The target is Lipid/polyisoprenoid-binding YceI-like domain-containing protein, from Arcobacteraceae; the binder is a 64-residue minibinder.

Target sequence: MFKILVILSLTLFASANSLTVQNGEITAHTEVLGDNQINPSTKDVKSDLTMTDSIESIKGKIYFDTSSLISDKKTRDEHMYELLNMEKSKTISFDIKSITKIENDYEIKGALTLNGVTKNIKAKISINQKNNEISLNGNFSFNLTDFSMEPPKLMFLTVRNQIDISYHINLEAK

Starting binder sequence: GKTPAELEAEAKELYFKLAKQGKSKEAFKYIDAFVDKSKKFKTEQEEIKGKEDLIKKMKELLNQ

Here is the predicted structure of the unmutated complex.
């Protein structure tokens, strides 16, 4: 007479916390000959992120409206929005695919969507957690031409193809 | 007179001379201001005059 072994399928429900942006800034640095202070930035960083039990479990998106990128000059901002195809690509987003611990830091892999073009990015990232507060700090670079954008010109001055991104984002797990 | 393209080439040459003097930041302000004004130009004659005024400012800066 077989005892039916009730397989107690204990699906461990790891609680998923939403990670909400408390404050953050993303800065895009570029240059032309004679002016290395071209640093449009946004402080209106948004997230659709979850975390279960570890920093490596963070997944989802970080994004912002293209119109939230602001420099020190409104006419330059308007030209930047045209270059970024704002009317058809209203947001710029980074979709996190993986976070892996590497020595004292992490490696982040994700898909950057910019100008309606999506490219994979791999970069080192500093992630620190203290209680329910999580900070993301890092930088990476990309070329405008990889996202089907032509480096813009100011008369005979051409903006550098390489854009250096730096970001500092403070999140709260809720 | 000079064409808009010839004036632009002259402005470029002056910019490189100014950069060699360490004055590229000041020269960039002149170019930036010109580009803003150029959005309101309706005629080639306005473009020529605007570029001539830019060149005059850059020459004055070069001689400081």
């Amino acid at each position: 007479m077989f005892k039916i072994l009730v397989i107690l399928s204990l699906t461990l429900f790891a609680s998923a916390n939403s990670l909400t942006v408390q404050n953050g800034e993303i800065t895009a640095h570029t240059e032309v000959l004679g002016d290395n202070q071209i640093n449009p930035s946004t402080k209106d960083v948004k997230s659709d992120l979850t975390m279960t039990d570890s920093i490596e479990s963070i997944k989802g998106k970080i994004y912002f409206d293209t119109s939230s990128l602001i420099s020190d000059k409104k006419t330059r901002d308007e030209h930047m929005y045209e270059l970024l195809n704002m009317e058809k690509s209203k947001t710029i987003s980074f979709d996190i695919k993986s976070i892996t611990k590497i020595e004292n830091d992490y490696e982040i892999k994700g898909a950057l969507t910019l100008n309606g073009v999506t490219k994979n990015i791999k970069a080192k990232i500093s992630i620190n957690q203290k209680n329910n507060e999580i900070s993301l700090n890092g930088n990476f670079s990309f070329n405008l031409t990889d996202f089907s954008m032509e480096p813009p010109k100011l008369m005979f001055l051409t903006v550098r193809n390489q854009i250096d991104i730096s970001y500092h984002i403070n999140l709260e797990a809720k | 007179g000079k064409t808009p393209a010839e004036l632009e080439a002259e402005a470029k040459e002056l910019y490189f001379k100014l950069a060699k003097q360490g004055k590229s930041k000041e020269a960039f302000k002149y170019i930036d201001a010109f580009v803003d004004k150029s959005k309101k130009f309706k005629t080639e004659q306005e473009e020529i005059k605007g570029k001539e005024d830019l060149i005059k400012k850059m020459k004055e800066l070069l001689n400081q």

No laboratory binding data stand behind this page: every structure and every outcome is computed.

## Trial 1: Phe28 to Asp, Leu54 to Val

The binder is changed by Phe28 to Asp and Leu54 to Val. What follows for binding is, by prediction, a severe impairment. Phe28, on the binder's helix 2, lies against the target's Val32, Leu154 and Leu157. Asp28 gives up that greasy contact for salt bridges with the target's Lys73 and Arg76, while the binder's Asp32 loses its own bridge to Lys73. Val54, on helix 3, still touches the target's Met155. Probably a charge is a poor substitute for an aromatic ring in this nonpolar spot. The parent sequence stays as it was.

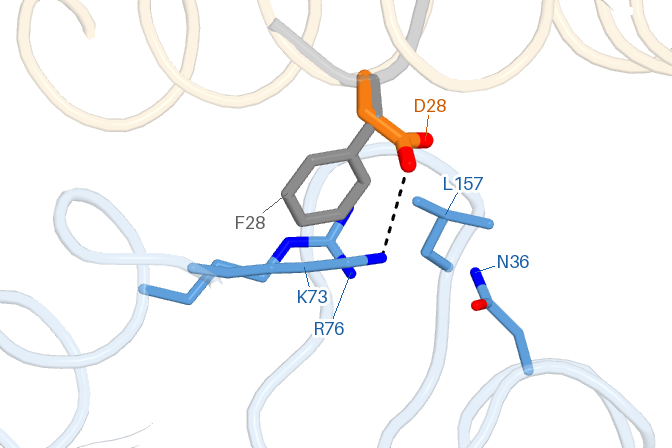
Phe28 to Asp, with the old binder laid onto the new pose: old side chain gray, new one orange, and the target's Asn36, Lys73, Arg76 and Leu157 blue. Throughout, dashed lines are the polar contacts of just the one model drawn; the text counts only contacts that most of the models share.

## Trial 2: Ala19 to Leu, Val35 to His

In comparison to the parent sequence, the binder carrying Ala19 to Leu and Val35 to His shows a predicted gain in affinity for the target. Ala19, on helix 1, has no lasting contact with the target; Leu19 reaches the target's Leu33. On helix 2, His35 keeps Val35's contact with the target's Leu154. The added nonpolar surface at position 19 may help, but the two mutations are not tested apart. Both are carried forward into the new parent sequence.

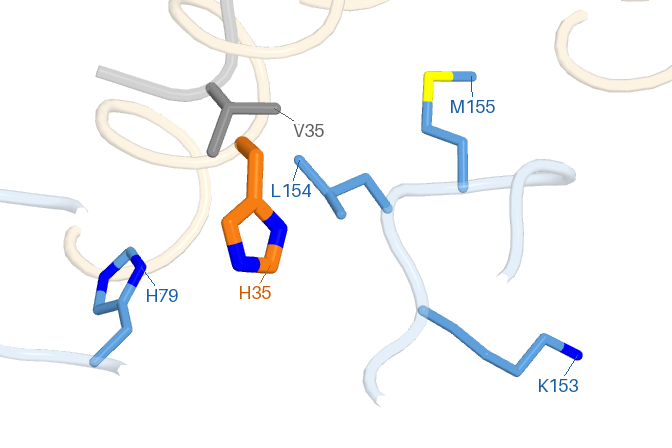
Val35 to His, shown with the target's His79, Lys153, Leu154 and Met155.

## Trial 3: Ile31 to Leu, Lys39 to Tyr

My guess, going by the prediction, is that Ile31 to Leu with Lys39 to Tyr leaves binding about unchanged. Both positions are on helix 2. Ile31 touches the target's Leu154, Phe156 and Leu157; Leu31 keeps the last two and trades Leu154 for Met155. Tyr39 holds the same hydrogen bond to the target's His79 that Lys39 makes. Elsewhere, the binder's Leu19 loses Leu33, and Ser24 loses its hydrogen bond to the backbone of Gly34. The near tie plausibly reflects like replacing like at position 31. Neither mutation is kept.

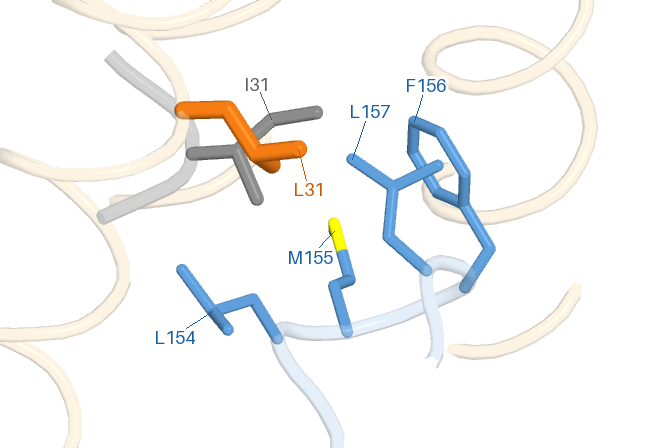
Ile31 to Leu, shown with the target's Leu154, Met155, Phe156 and Leu157.

## Trial 4: Lys12 to Phe, Asp36 to Ile

The binder is changed by Lys12 to Phe and Asp36 to Ile. What follows for binding is a large predicted impairment, and the model no longer settles on a trustworthy placement, so there are no new contacts to read. In the parent sequence, Lys12 on helix 1 rests on the target's Phe156. Asp36 on helix 2 forms a salt bridge with the target's Lys73 and a hydrogen bond to Thr75. Ile can do neither, which may be part of the damage; the share due to Phe12 is unknown. The parent sequence stands.

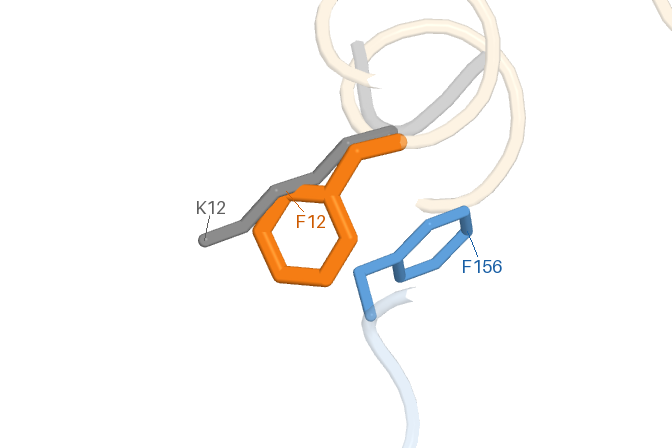
Lys12 to Phe, with the variant laid onto the earlier design's pose, beside the target's Phe156.

## Trial 5: Phe28 to Gln, Asp32 to Glu

In comparison to the parent sequence, the binder carrying Phe28 to Gln and Asp32 to Glu shows a large predicted loss of affinity for the target. Again no reliable pose comes out. Phe28 covers the target's Val32, Asp35, Leu154 and Leu157, and Asp32, one turn along helix 2, bridges to Lys73 and Arg76. Glu keeps the negative charge whereas Gln replaces a ring with a polar chain, so Gln28 is the likelier culprit, though the pair cannot prove it. Neither mutation is kept.

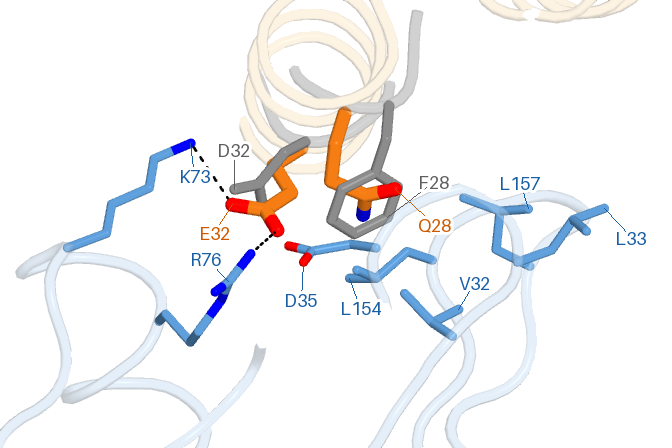
Phe28 to Gln and Asp32 to Glu, shown with the target's Val32, Leu33, Asp35, Lys73, Arg76, Leu154 and Leu157.

## Trial 6: Ala33 to Asp, Lys39 to Glu

My guess, following the prediction, is that Ala33 to Asp with Lys39 to Glu strengthens binding. Ala33, on helix 2, makes only marginal contact with the target's Lys73; Asp33 forms a salt bridge with it. At the far end of the same helix, Glu39 retains Lys39's contact and hydrogen bond with the target's His79. The new pairing of opposite charges at Lys73 is a reasonable explanation, but the effect belongs to the pair. Asp33 and Glu39 join Leu19 and His35 in the parent sequence.

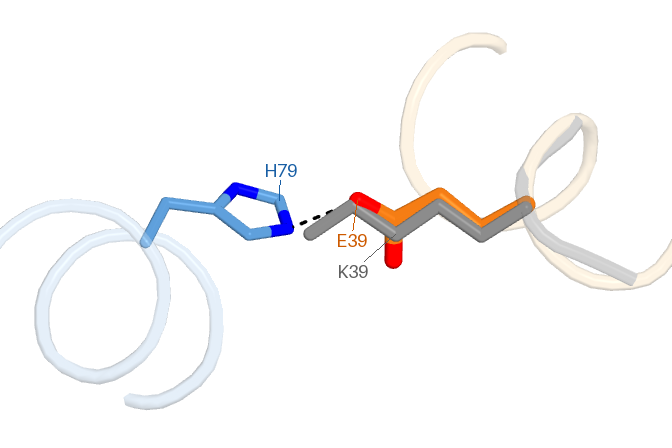
Lys39 to Glu, shown with the target's His79.

## Trial 7: Leu19 to Ile, Phe28 to Leu

The binder is changed by Leu19 to Ile and Phe28 to Leu. What follows for binding is a plain impairment, as predicted. Leu28 still touches the target's Val32 and picks up Asn36, but lets go of Asp35, Leu154 and Leu157. Ile19 sits on the target's Gly34 instead of Leu33, and the binder's Tyr15 gains Leu33. A likely reason is that Leu, though nonpolar, is smaller than Phe and covers less of this patch. The parent sequence keeps Leu19 and Phe28.

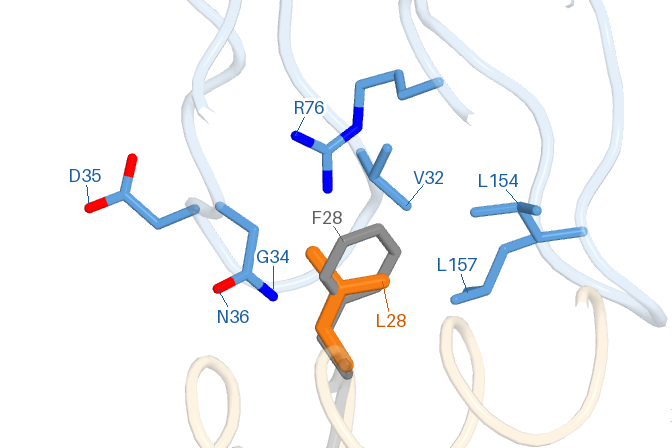
Phe28 to Leu, shown with the target's Val32, Gly34, Asp35, Asn36, Arg76, Leu154 and Leu157.

## Trial 8: Phe34 to Met, Glu39 to Ser

In comparison to the parent sequence, the binder carrying Phe34 to Met and Glu39 to Ser shows a predicted loss of affinity for the target. On helix 2, Met34 still lies against the target's Met155, as Phe34 does. Ser39 no longer holds on to the target's His79, so a hydrogen bond goes. The short Ser side chain probably contributes, but a cost from Met34 cannot be excluded. Neither mutation is kept.

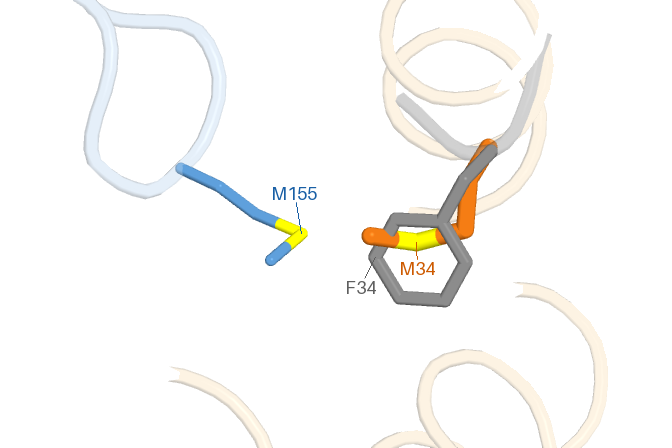
Phe34 to Met, shown with the target's Met155.

## Trial 9: Phe34 to Gln, Lys51 to Leu

My guess, in line with the prediction, is that Phe34 to Gln with Lys51 to Leu weakens binding. Phe34 rests on the target's Met155, and Gln34 keeps only a trace of that contact. Position 51, on helix 3, is at the edge of the interface: Lys and Leu alike come only slightly near Met155. The loss therefore more likely comes from Gln34, whose polar side chain suits Met155 less well than a ring. The parent sequence stays as it was.

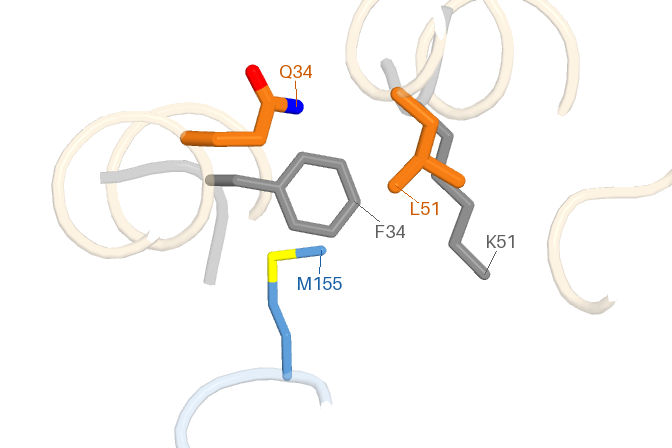
Phe34 to Gln and Lys51 to Leu, shown with the target's Met155.

## Trial 10: Glu8 to His, Ala11 to Pro

The binder is changed by Glu8 to His and Ala11 to Pro. What follows for binding is a predicted impairment. Both positions are on helix 1. Glu8 lies against the target's Met155, and His8 loses that contact. Pro11 sits more firmly on Met155 than Ala11, which only grazes Met155 and Phe156. Proline tends to disturb helices, so it may cost more than its contact returns; the pair leaves this open. Neither mutation is kept.

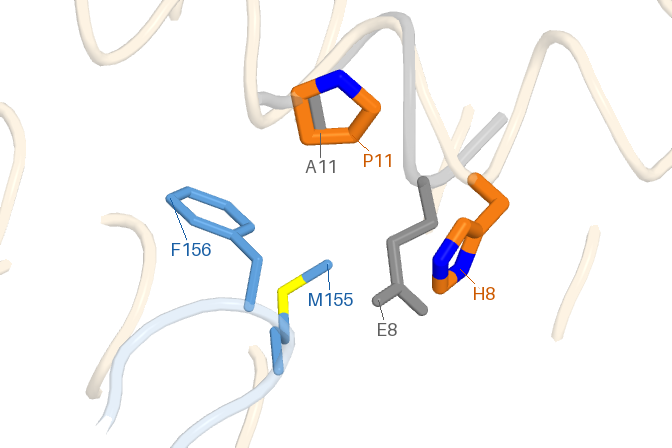
Ala11 to Pro and Glu8 to His, shown with the target's Met155 and Phe156.

## Trial 11: Tyr15 to Ile, Glu39 to Asp

In comparison to the parent sequence, the binder carrying Tyr15 to Ile and Glu39 to Asp shows a large predicted loss of affinity for the target, with no dependable pose. Tyr15, on helix 1, covers the target's Phe156 and Leu157 while its side chain hydrogen-bonds to the backbone of Leu33. Ile can offer nonpolar contact but no such bond, which may explain much of the loss. Glu39 to Asp keeps the charge on a shorter chain, and its share is unresolved. The parent sequence stands.

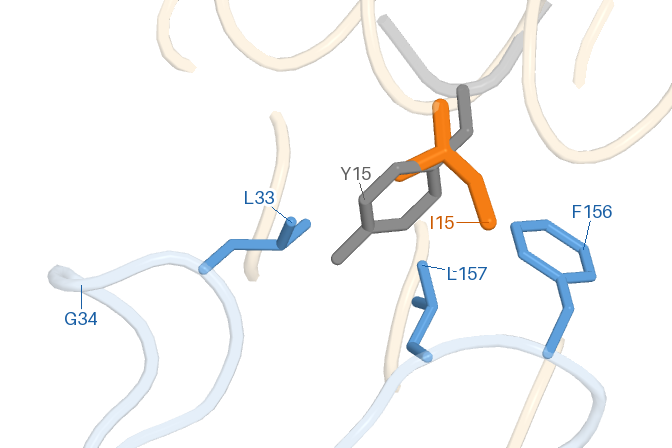
Tyr15 to Ile, shown with the target's Leu33, Gly34, Phe156 and Leu157.

## Trial 12: Phe16 to Tyr, Asp36 to Asn

My guess, as the prediction has it, is that Phe16 to Tyr with Asp36 to Asn leaves binding about unchanged. Tyr16, on helix 1, keeps Phe16's contact with the target's Leu33. Asn36 keeps the hydrogen bond to the target's Thr75 but, having no charge, loses the salt bridge with Lys73. The binder's Asp32 also loses its bridge to Arg76, and Ser24 its hydrogen bond to the backbone of Gly34. The contacts do not explain why so many losses cost so little. Neither mutation is kept.

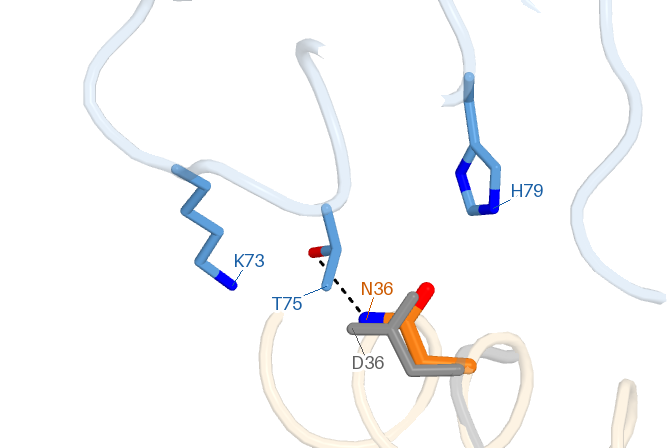
Asp36 to Asn, shown with the target's Lys73, Thr75 and His79.

## Trial 13: Tyr15 to Arg, Glu39 to Asp

The binder is changed by Tyr15 to Arg and Glu39 to Asp. What follows for binding is, in the model, a severe impairment, and the placement is again unreliable. The contacts at stake are Tyr15's hold on the target's Leu33 backbone, Phe156 and Leu157, and Glu39's on His79. Arg puts a positive charge where a ring had lain on nonpolar residues, a probable source of trouble. The parent sequence keeps Tyr15 and Glu39.

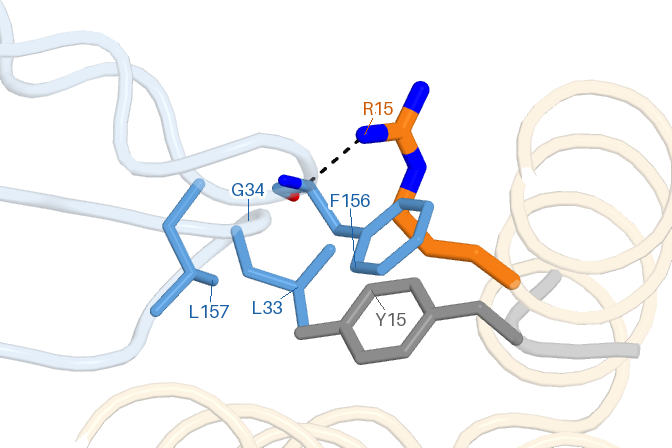
Tyr15 to Arg, shown with the target's Leu33, Gly34, Phe156 and Leu157.

## Trial 14: Tyr15 to Arg, Asp33 to Glu

In comparison to the parent sequence, the binder carrying Tyr15 to Arg and Asp33 to Glu shows a large predicted loss of affinity for the target, and no pose can be trusted. Glu33 keeps the charge that Asp33 uses to bridge to the target's Lys73. Arg15 is the more likely cause, since it also accompanies a large loss in Trial 13, where Asp33 is untouched. Neither mutation is kept.

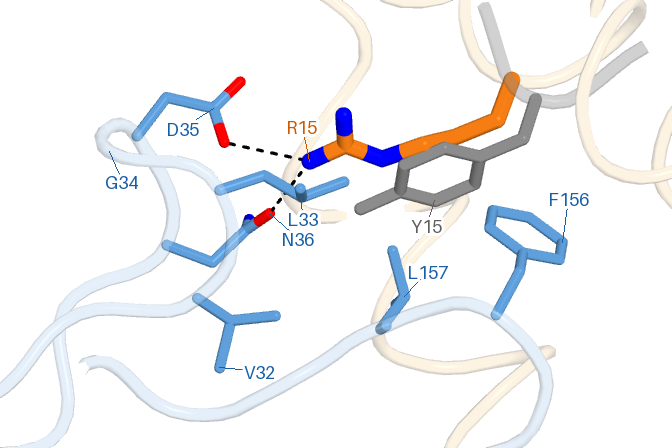
Tyr15 to Arg, shown with the target's Val32, Leu33, Gly34, Asp35, Asn36, Phe156 and Leu157.

## Trial 15: Glu8 to Arg, Lys12 to Glu

My guess, based on the prediction, is that Glu8 to Arg with Lys12 to Glu weakens binding. These helix 1 mutations reverse the charge at both positions. Arg8 keeps the target's Met155 and adds Phe156; Glu12 stays on Phe156 as Lys12 does. On contacts alone the variant looks no poorer, so the loss is unexplained. The parent sequence stays as it was.

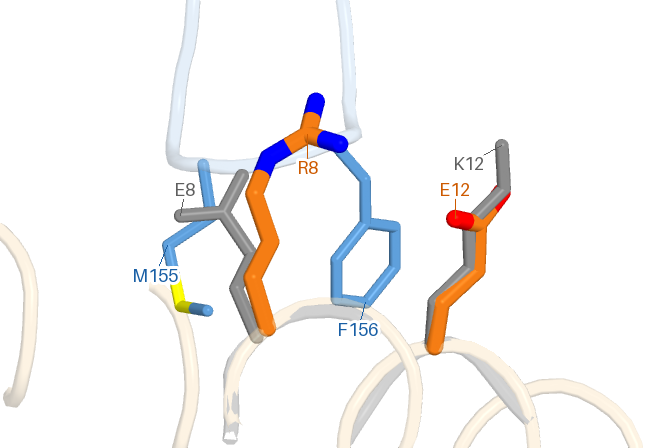
Glu8 to Arg and Lys12 to Glu, shown with the target's Met155 and Phe156.

## Trial 16: Lys12 to Phe, Tyr15 to Trp

The binder is changed by Lys12 to Phe and Tyr15 to Trp. What follows for binding is a large predicted impairment, without a credible pose. Lys12 lies on the target's Phe156, beside Tyr15's contacts with Phe156, Leu157 and the Leu33 backbone. Both replacements are aromatic, so nonpolar character alone evidently does not satisfy this area. Which one does the harm is not resolved. Neither mutation is kept.

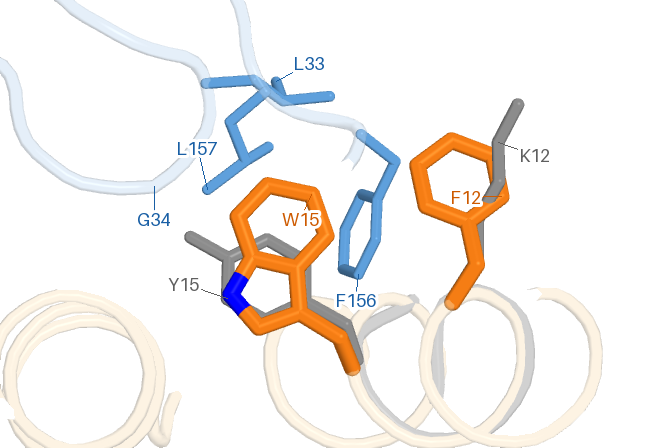
Tyr15 to Trp and Lys12 to Phe, with the variant laid onto the earlier design's pose, beside the target's Leu33, Gly34, Phe156 and Leu157.

## Trial 17: Phe28 to Tyr, Asp36 to Glu

In comparison to the parent sequence, the binder carrying Phe28 to Tyr and Asp36 to Glu shows a predicted loss of affinity for the target. Tyr28 touches the same target residues as Phe28: Val32, Asp35, Leu154 and Leu157. Glu36 keeps the salt bridge with Lys73 but loses the hydrogen bond to Thr75. The binder's Ser24 and Asp32 also lose polar contacts, to the Gly34 backbone and Arg76. These lost polar contacts may account for the result, though neither mutation can be singled out. The parent sequence stands.

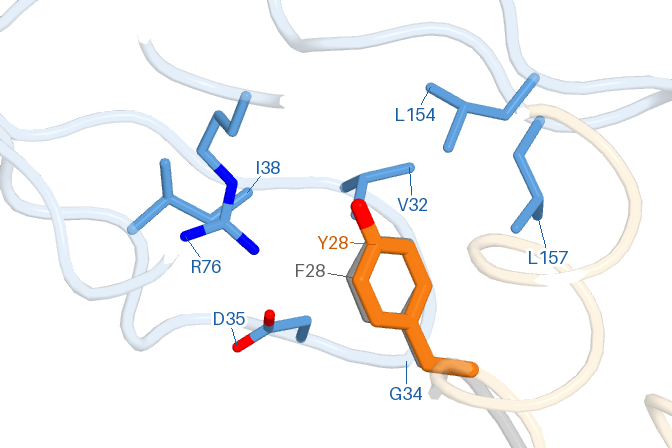
Phe28 to Tyr, shown with the target's Val32, Gly34, Asp35, Ile38, Arg76, Leu154 and Leu157.

## Trial 18: Ile31 to Val, Asp32 to Glu

My guess, again from the prediction, is that Ile31 to Val with Asp32 to Glu strengthens binding. Val31 keeps the target's Leu154, Met155 and Leu157 and drops Phe156. Glu32 retains the salt bridges with Lys73 and Arg76. Nearby, the binder's Tyr15 gains contact with Leu33, and the backbone of Ser24 gains a hydrogen bond to Asn36, while Leu19 loses Leu33. Small, like-for-like changes may let the neighbors settle better, but this is tentative. Val31 and Glu32 are carried forward.

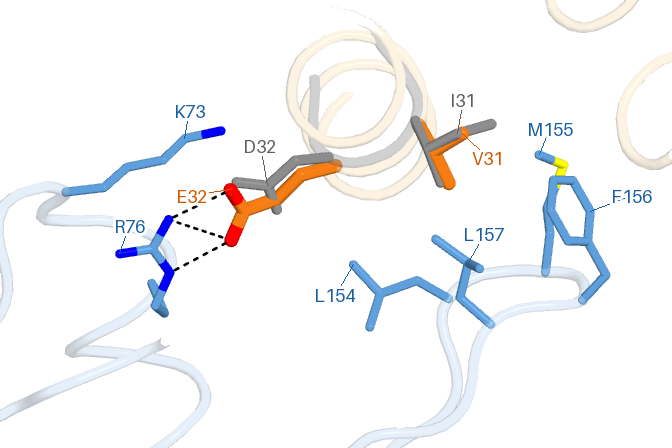
Ile31 to Val and Asp32 to Glu, shown with the target's Lys73, Arg76, Leu154, Met155, Phe156 and Leu157.

## Trial 19: Tyr15 to Trp, Ser24 to Lys

The binder is changed by Tyr15 to Trp and Ser24 to Lys. What follows for binding is a large predicted impairment. Trp15 stays on the target's Phe156 and Leu157 but loses Leu33 and the hydrogen bonds to the Leu33 backbone and to Asn36. Lys24, on helix 2, swaps Ser24's contacts with Gly34 and Asn36 for a salt bridge with Asp35. One new charge pair probably does not repay the lost hydrogen bonds. Neither mutation is kept.

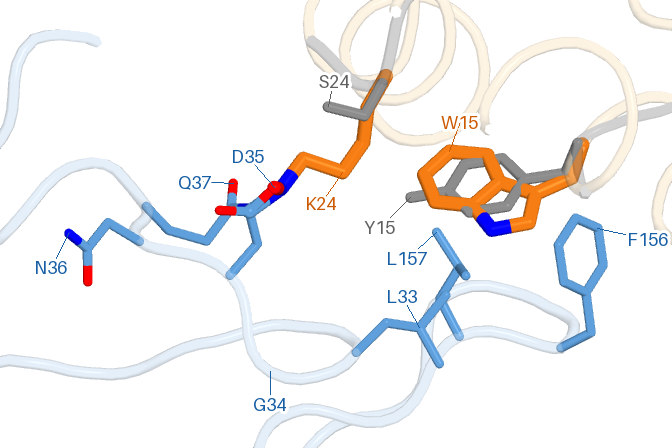
Tyr15 to Trp and Ser24 to Lys, shown with the target's Leu33, Gly34, Asp35, Asn36, Gln37, Phe156 and Leu157.

## The final design

The overall best is the parent sequence from Trial 18. It carries Leu19, Val31, Glu32, Asp33, His35 and Glu39, and is predicted to bind far better than the start, with a confidently modelled interface.

Final binder sequence: GKTPAELEAEAKELYFKLLKQGKSKEAFKYVEDFHDKSEKFKTEQEEIKGKEDLIKKMKELLNQ

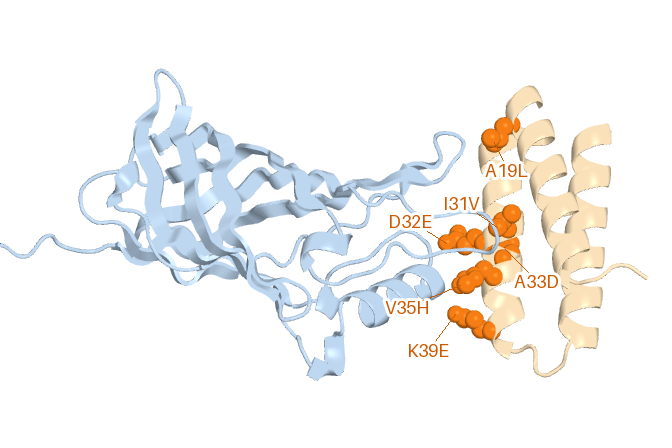
The whole final complex, with the target pale blue, the binder pale orange, and the side chains that differ from the start as orange spheres.

## What this target wants from a binder

The predictions favor a nonpolar core ringed by acids. Tyr15 and Phe28 carry the core. At 15, the side chain should be aromatic and also able to hydrogen-bond near the target's Leu33; Ile, Arg and Trp all accompany large losses. At 28, Phe is favored: Asp, Gln, Leu and Tyr each come with a loss, though always beside another mutation. Phe34 also looks worth keeping against Met155, as Met and Gln both appear in weaker pairs. Position 31 accepts Ile, Leu or Val.

Around Lys73 and Arg76, negative charge suits positions 32 and 33. Asp36 serves both Lys73 and Thr75; Asn there appears in a neutral pair, Glu and Ile in losing ones. At 39, a side chain that can hydrogen-bond to His79 is favored, with Ser a doubtful choice. Ser24 is best left alone, as are Glu8 and Lys12, although the reason for those last two is unclear.

What to avoid is charge or plain polarity in the core, and trading an established hydrogen bond for bulk. Most of these lessons come from paired mutations, so they are leanings rather than rules.